The target was the transcriptional activator HlyU from Spiribacter, possibly just one domain of it. The site covered a helical stretch, a strand and the neighboring loops, and the binder was a 124-residue nanobody.

Target sequence: MIIRFLRSMMGRNGGGNPPAVVAETTYQGYTITATPSEDPGGWRVRGQISTTADGSAQSTTFVRADVYGSQEVAAEMTLAKARRLIDEQGSGLFQSPH

Starting nanobody: DVQLVESGGGLVQPGGSLRLSCAYSGSGLRVYYLDWYRQAPGKERELVAGINAVSSSYADSTNYADSVKGRFTISRDSAKNTVYLQMNSLKPEDTAVYYCNADARRGGIWYDYWGQGTQVTVSS

In silico complex, binder last:
């Protein structure tokens, strides 16, 4: 239990050095994964929005200018910012840039 | 390399009007949504209005805070990479620094960018 919890909090990313998963939620059928990054001055808002709607997996990363002194606060703000991005763009989140 | 520049702030009497502009630029930058926020002294920054910056968006392309609905209008000129906030029927409660914030994609990642702010003062 204790070992599984710590590894779950650090993420289930089977290799490399991806950022740790600190929080995860669902919103309007999207999964939001908070992976704040440690930057000078604190923890930067960073996360992923993903979906399996329409039977195909799609994912995108977002990074914000916001930096907080606490990893947990940065994760909470990551979830909030993701909900706004979903509200603004919907399925357009996954469109190819060009 | 990325810039958002607000302009058009100033001092105005209650009931007056101002038009704010936010010009955005940057190599490889594609702006998808632009918000106006405001922050009054001693208060938290709050969302005022937002507009989809890409014409392929759905029908509901603008958003307004309840406190400004019917008085403020957000619009854009994509040829000039500029978003406007027309503020009519201004009240003392609208006094704040107004910031633009852009949701953009660069290299397949969603970023946001902030302007420096422009002061709006509504006072008799």
């Amino acid at each position: 239990m204790i070992i599984r919890f710590l590894r779950s909090m650090m993420g289930r990313n089977g290799g490399g050095n991806p950022p740790a998963v600190v929080a995860e939620t669902t919103y309007q059928g999207y999964t939001i994964t908070a992976t704040p990054s440690e930057d000078p001055g604190g923890w930067r808002v960073r996360g992923q929005i993903s979906t399996t709607a329409d039977g195909s997996a799609q994912s995108t990363t977002f990074v914000r200018a916001d930096v907080y002194g606490s990893q947990e606060v940065a994760a909470e703000m990551t979830l909030a910012k993701a909900r706004r991005l979903i509200d603004e763009q919907g399925s357009g989140l996954f469109q190819s840039p060009h | 390399d990325v810039q958002l520049v607000e302009s058009g702030g100033g001092l105005v009497q209650p009931g007056g009007s101002l038009r704010l502009s936010c010009a955005y630029s940057g190599s490889g930058l594609r702006v998808y949504y632009l918000d106006w926020y405001r922050q009054a002294p001693g208060k938290e920054r709050e969302l005022v209005a937002g507009i989809n910056a890409v014409s392929s968006s759905y029908a509901d392309s603008t958003n307004y805070a309840d406190s400004v609905k019917g008085r403020f209008t957000i619009s854009r000129d994509s040829a000039k990479n500029t978003v406007y906030l027309q503020m009519n029927s201004l009240k003392p409660e609208d006094t704040a620094v107004y910031y633009c914030n852009a949701d953009a994609r660069r290299g397949g990642i969603w970023y946001d960018y902030w302007g420096q702010g422009t002061q709006v003062t509504v006072s008799s």

Numbering is sequential along each chain, not an antibody scheme. All structures and outcomes here were computed, with no experimental check.

Initially, the nanobody's CDR3 lay along the target's strand at Thr60 to Val63, while CDR1 and framework residues faced the target's helical Arg84 and Glu88. Mutations are always in the nanobody, and each candidate was built on, and compared with, the incumbent, the best design so far.

The first candidate, D35T with N52L, was predicted to diminish binding. Asp35 in CDR1 had formed a salt bridge with the target's Arg84, while Asn52 in CDR2 only grazed Glu88 and Gln89. No reliable pose emerged. Losing the charge pair was a plausible cause, though the mutations were not separated.

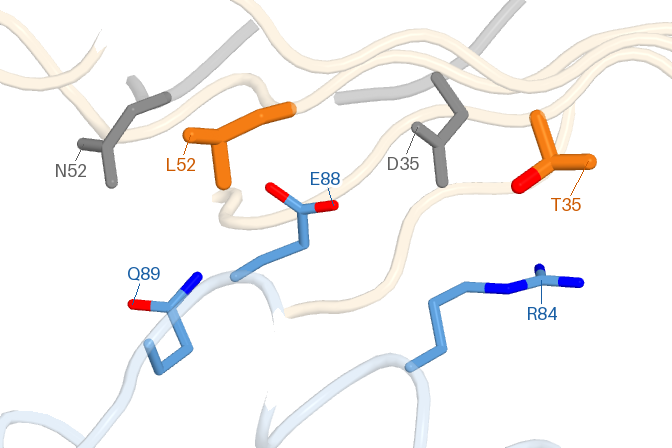
D35T and N52L near Arg84, Glu88 and Gln89, with old side chains gray, new ones orange and target residues blue. Dashes in these pictures mark polar contacts in a single prediction; the text counts only contacts that most of the models share.

With D103Y in CDR3, predicted affinity fell. Asp103 had paired with the target's Arg64 and rested against Leu85. The tyrosine variant could not be placed with confidence, suggesting that a bulky neutral ring was a poor substitute for a small acid.

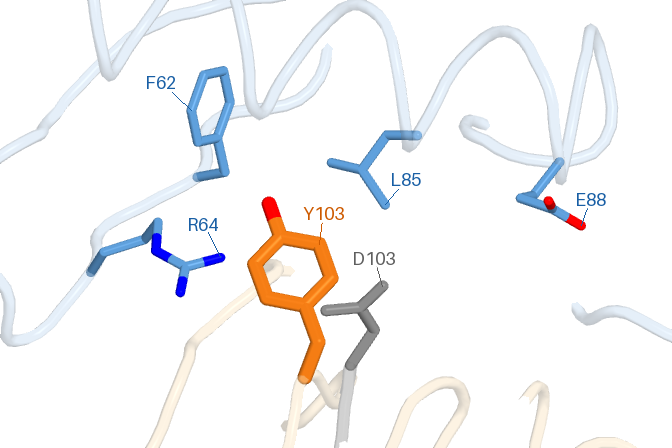
D103Y with the target's Phe62, Arg64, Leu85 and Glu88.

D112G, also in CDR3, was disfavored by the calculation, and its pose was uncertain. Asp112 had lain against the target's Arg64 and hydrogen-bonded to the Ala65 backbone. That support apparently mattered more than any repulsion from the target's nearby Asp66.

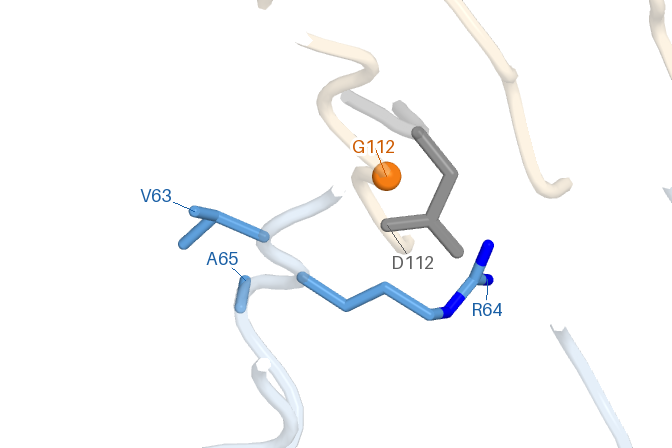
D112G with the target's Val63, Arg64 and Ala65.

Y33R in CDR1 was predicted to boost binding greatly. Tyr33 had simply leaned on the target's Glu88, whereas arginine kept that packing and added a salt bridge, which probably outweighed its closeness to the target's Arg84. Elsewhere, the nanobody's Tyr58 gained contact with Gln89, and its Arg105 lost a bond to the Leu93 backbone. This became the incumbent.

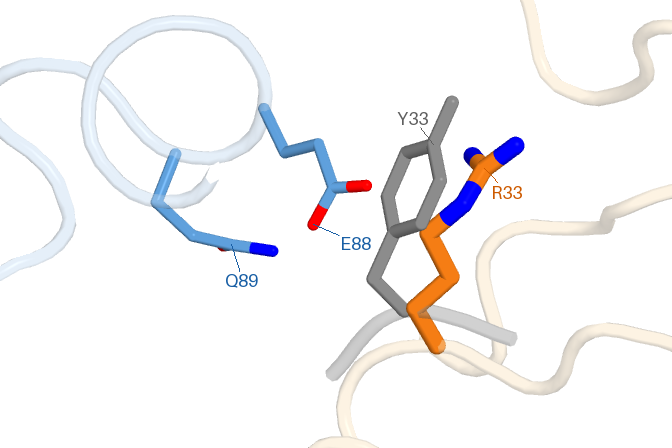
Y33R with the target's Glu88 and Gln89.

Pairing R33Y with D103G made predicted affinity fall sharply. The restored tyrosine touched the target's Arg64, Leu85 and Glu88 but could not form the salt bridge. Asp103 had shown no bridge in this incumbent, and glycine made no steady contact. Undoing Arg33 could explain much of the drop.

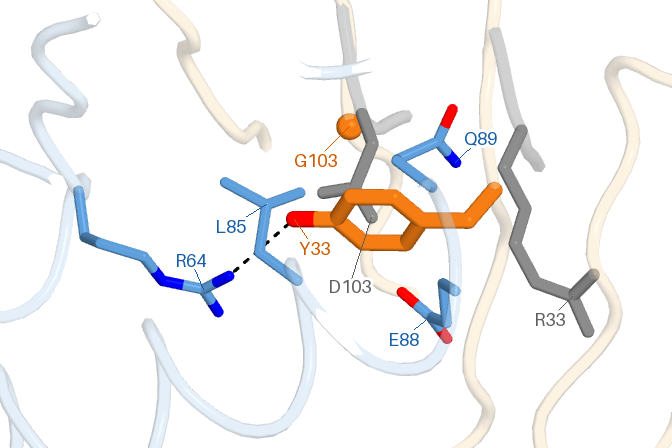
R33Y and D103G with the target's Arg64, Leu85, Glu88 and Gln89.

The CDR2 combination S56T, S57D and Y58R was favored by the calculation. Neither serine had engaged the target steadily, but Thr56 now packed against Gln89 and Asp57 hydrogen-bonded to Ser91. Arg58 kept the tyrosine's contacts with Gln89 and Gly90, adding hydrogen bonds to Gln28 and the Asp87 backbone. The nanobody's Asn52 also bonded to the Glu88 backbone. All three mutations were carried forward.

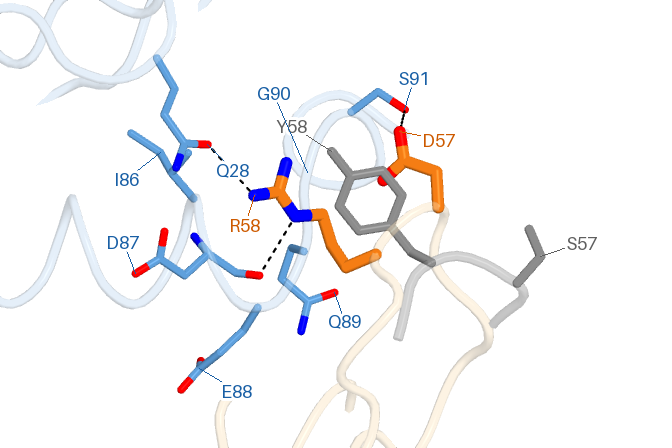
Y58R and S57D with the target's Gln28 and Ile86 through Ser91.

D35S with N52L was predicted to be harmful. Asp35 had no salt bridge in this incumbent, but Asn52 had its bond to the target's Glu88 backbone, which a leucine side chain cannot make. Neither replacement held a steady contact, and the nanobody's Tyr37 and Arg58 lost bonds to Arg84 and Asp87, respectively.

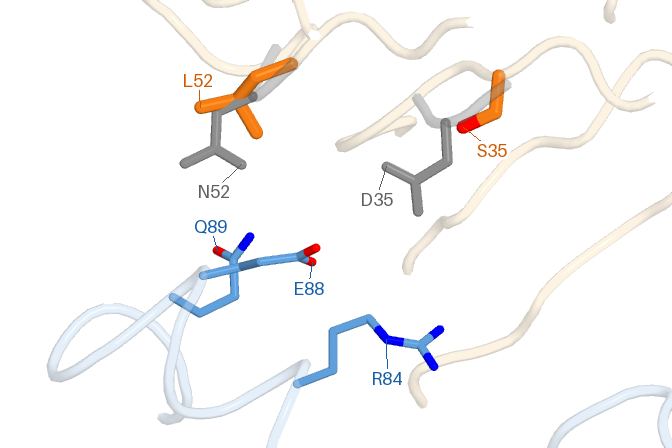
N52L and D35S with the target's Arg84, Glu88 and Gln89.

Predicted affinity fell steeply for G108A, Y111F and D112N together in CDR3. Gly108 had skimmed the target's Thr60 and Thr61, Tyr111 had covered Val63, and Asp112 had sat against Arg64. Conservative as the mutations looked, no dependable pose remained. Removing the charge beside Arg64 was one possible reason.

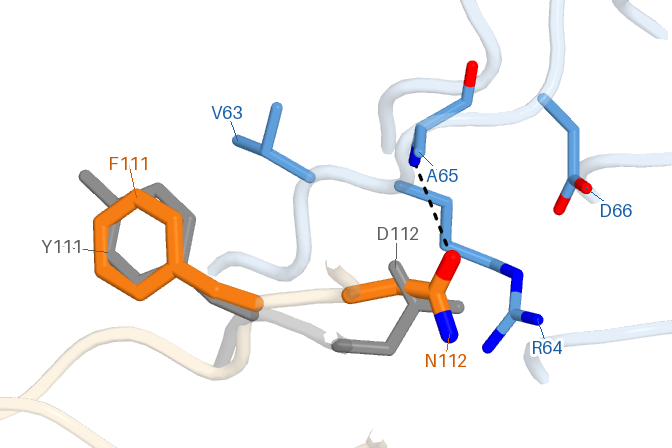
D112N and Y111F with the target's Val63 through Asp66.

The calculation strongly disfavored G28I, D103Y and G108T, leaving the binding mode unresolved. The nanobody's Gly28 had made no steady contact and Gly108 hardly any, but Asp103 had been bridging to the target's Arg64. Tyrosine there had already been unfavorable alone, so the glycine replacements could not be judged.

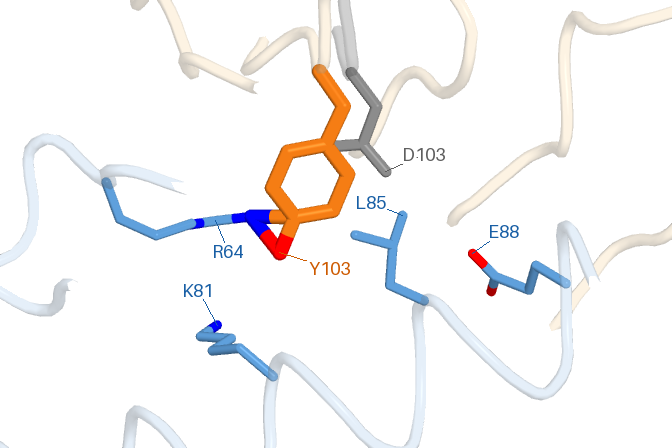
D103Y with the target's Arg64, Lys81, Leu85 and Glu88.

G28P, R58Y and D112H were predicted to diminish binding severely. Although Gly28 had been off the interface, the other mutations removed side chains bonded to the target's Gln28, Asp87 and Ala65. Without a trustworthy pose, the blame could not be divided.

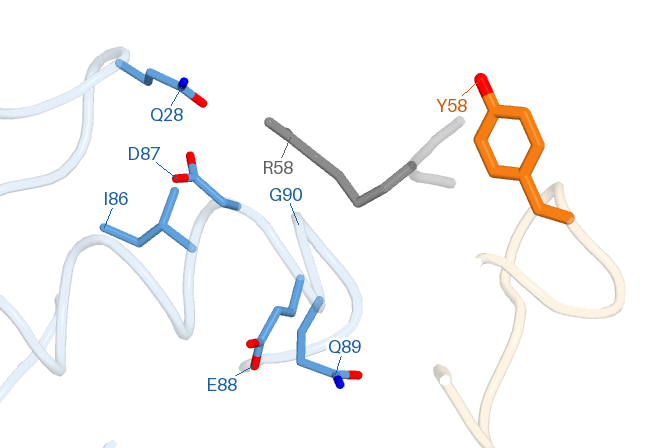
R58Y, laid onto the incumbent's pose, with the target's Gln28 and Ile86 through Gly90.

For R33P, N52I and R58N, predicted affinity fell. The pose shifted, with Pro33 still touching the target's Glu88 but lacking the salt bridge. Ile52 traded a hydrogen bond for packing against Asp87 and Glu88, and Asn58 kept none of the arginine's contacts. New packing apparently did not repay the polar losses.

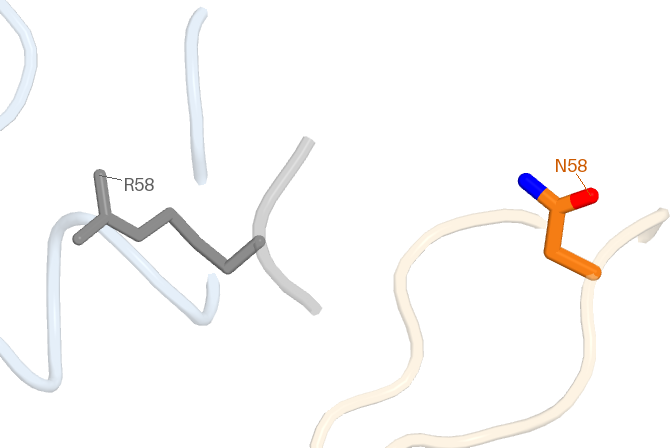
R58N, with the incumbent laid onto the new pose and no target residue close enough to draw.

R58S alone was predicted to be harmful. Serine lost the arginine's hold on the target's Gln28, Asp87, Gln89 and Gly90, and the nanobody's Asn52 let go of Glu88. This single mutation suggested that the position needed a long hydrogen-bond donor.

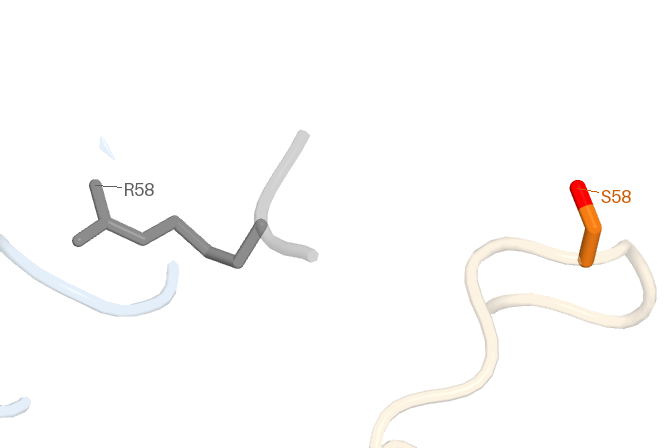
R58S, with the incumbent laid onto the new pose and no target residue within drawing range.

With L29Y in CDR1 and A53V in CDR2, predicted affinity rose substantially. Neither position touched the target steadily before or after, so direct contacts did not explain the gain. Better loop positioning was a possibility, since the nanobody's Asn52 gained a hydrogen bond to Gln89 and its Arg58 one to the Ile86 backbone. Both mutations entered the incumbent.

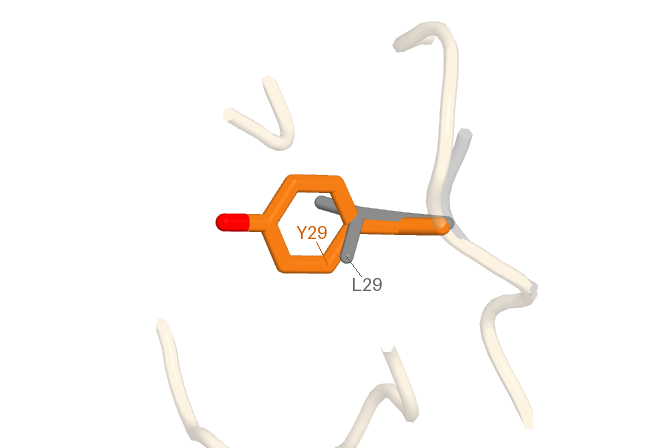
L29Y, with no target residue near enough to show.

The calculation disfavored R105S in CDR3. Arg105 had hydrogen-bonded to the target's Gln95 backbone, while serine bonded to Ser96 instead. The nanobody's Trp110 also lost contact with Leu85, hinting that the arginine helped seat the loop.

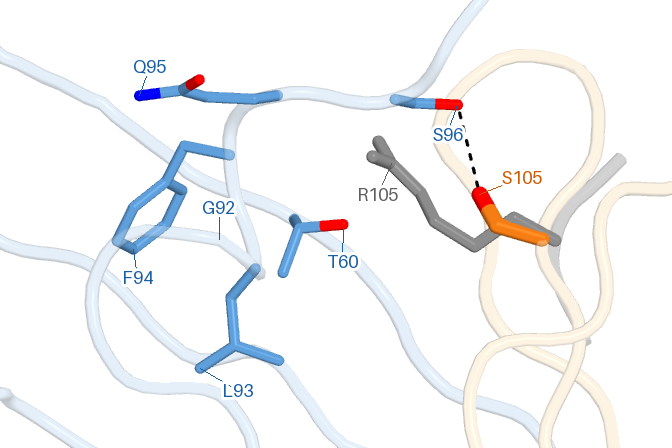
R105S with the target's Thr60 and Gly92 through Ser96.

D35G plus Y111K was predicted to be very harmful, and no convincing pose was found. Asp35 had been bridging to the target's Arg84, and Tyr111 had packed against Val63. Glycine offered no charge, while lysine probably suited that hydrophobic spot poorly.

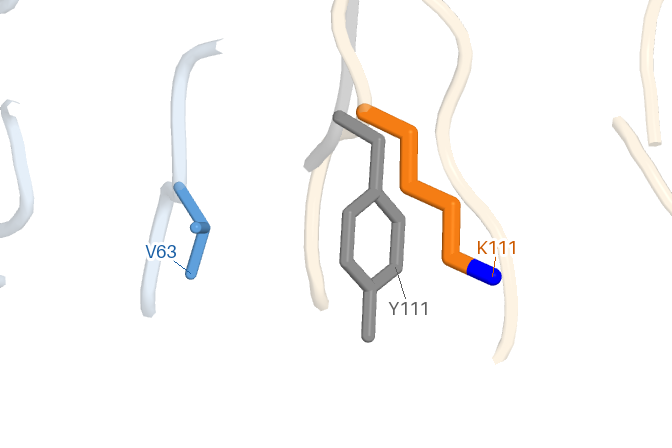
Y111K, laid onto the incumbent's pose, with the target's Val63.

Combining T56S, D103E and Y111G sent predicted affinity far down. The original residues had contacted the target's Gln89, Arg64 and Val63, respectively. Keeping a negative charge at position 103 did not preserve a reliable pose, though the missing ring at 111 could have been responsible.

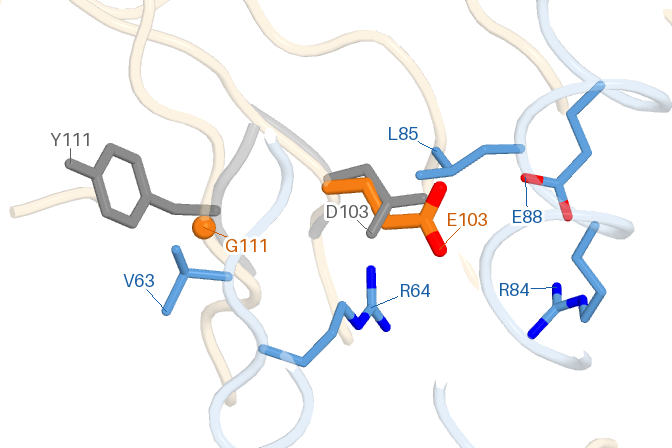
D103E and Y111G, laid onto the incumbent's pose, with the target's Val63, Arg64, Arg84, Leu85 and Glu88.

Y32P, D35S and D103Y were heavily disfavored, with no well-defined complex. Tyr32 in CDR1 had only brushed the target's Gln89, but the aspartates had paired with Arg84 and Arg64. Removing both salt bridges was probably costly, and proline may also have distorted the loop.

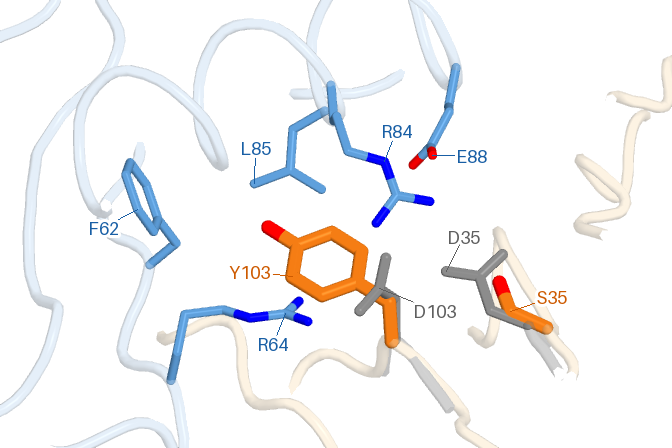
D103Y and D35S, laid onto the incumbent's pose, with the target's Phe62, Arg64, Arg84, Leu85 and Glu88.

W110F with D112W was predicted to diminish binding drastically. Trp110 had nestled among the target's Thr60, Phe62, Leu85, Gln89 and Leu93 and hydrogen-bonded to the Leu93 backbone, while Asp112 had bridged to Arg64. Phenylalanine is smaller and lacks the indole NH, and tryptophan carries no charge. Either mutation might explain why no credible pose remained.

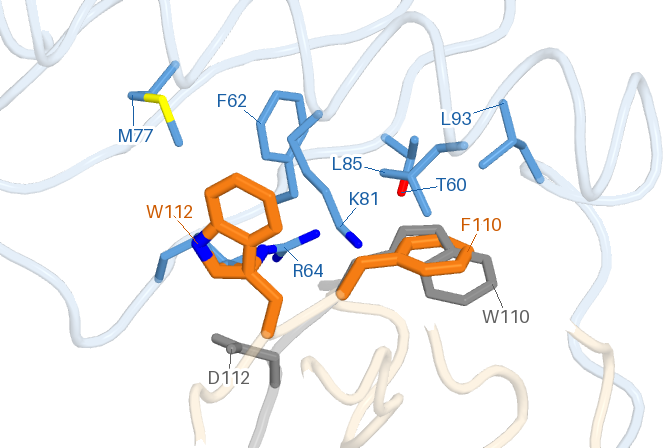
W110F and D112W with the target's Thr60, Phe62, Arg64, Leu85 and Leu93.

The best design overall carried L29Y, Y33R, A53V, S56T, S57D and Y58R. Its modelled interface was confident, and its predicted affinity was far above that of the start.

Final nanobody: DVQLVESGGGLVQPGGSLRLSCAYSGSGYRVYRLDWYRQAPGKERELVAGINVVSTDRADSTNYADSVKGRFTISRDSAKNTVYLQMNSLKPEDTAVYYCNADARRGGIWYDYWGQGTQVTVSS

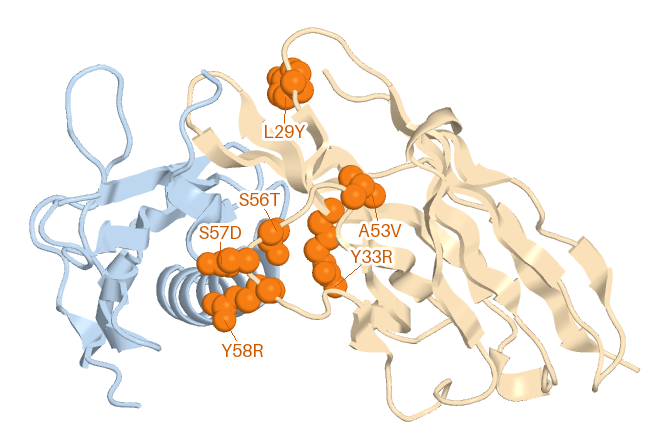
The final complex, with the target pale blue, the nanobody pale orange and side chains that differ from the start as orange spheres.

Taken together, the predictions favored matching the target's charges: Arg33 against Glu88, Asp35 and the hydrogen-bonding Tyr37 against Arg84, and Asp103 and Asp112 against Arg64. Along the target's strand, they favored keeping CDR3's backbone pairing, with a large aromatic, Trp110, by Phe62, Leu85 and Leu93, and Tyr111 over Val63. Around the end of the target's helix, they favored polar CDR2 residues, namely Asn52, Thr56, Asp57 and the long Arg58, plus Arg105 from CDR3 reaching Gln95. Tyr29 and Val53 were favored as a pair despite making no steady contact.

The predictions argued against shortening the arginines at 58 and 105, putting tyrosine at 33 or 103, or removing the side chain at 112. Replacing residues 35, 52, 110 or 111 also looked risky, although those mutations were only tested in combinations.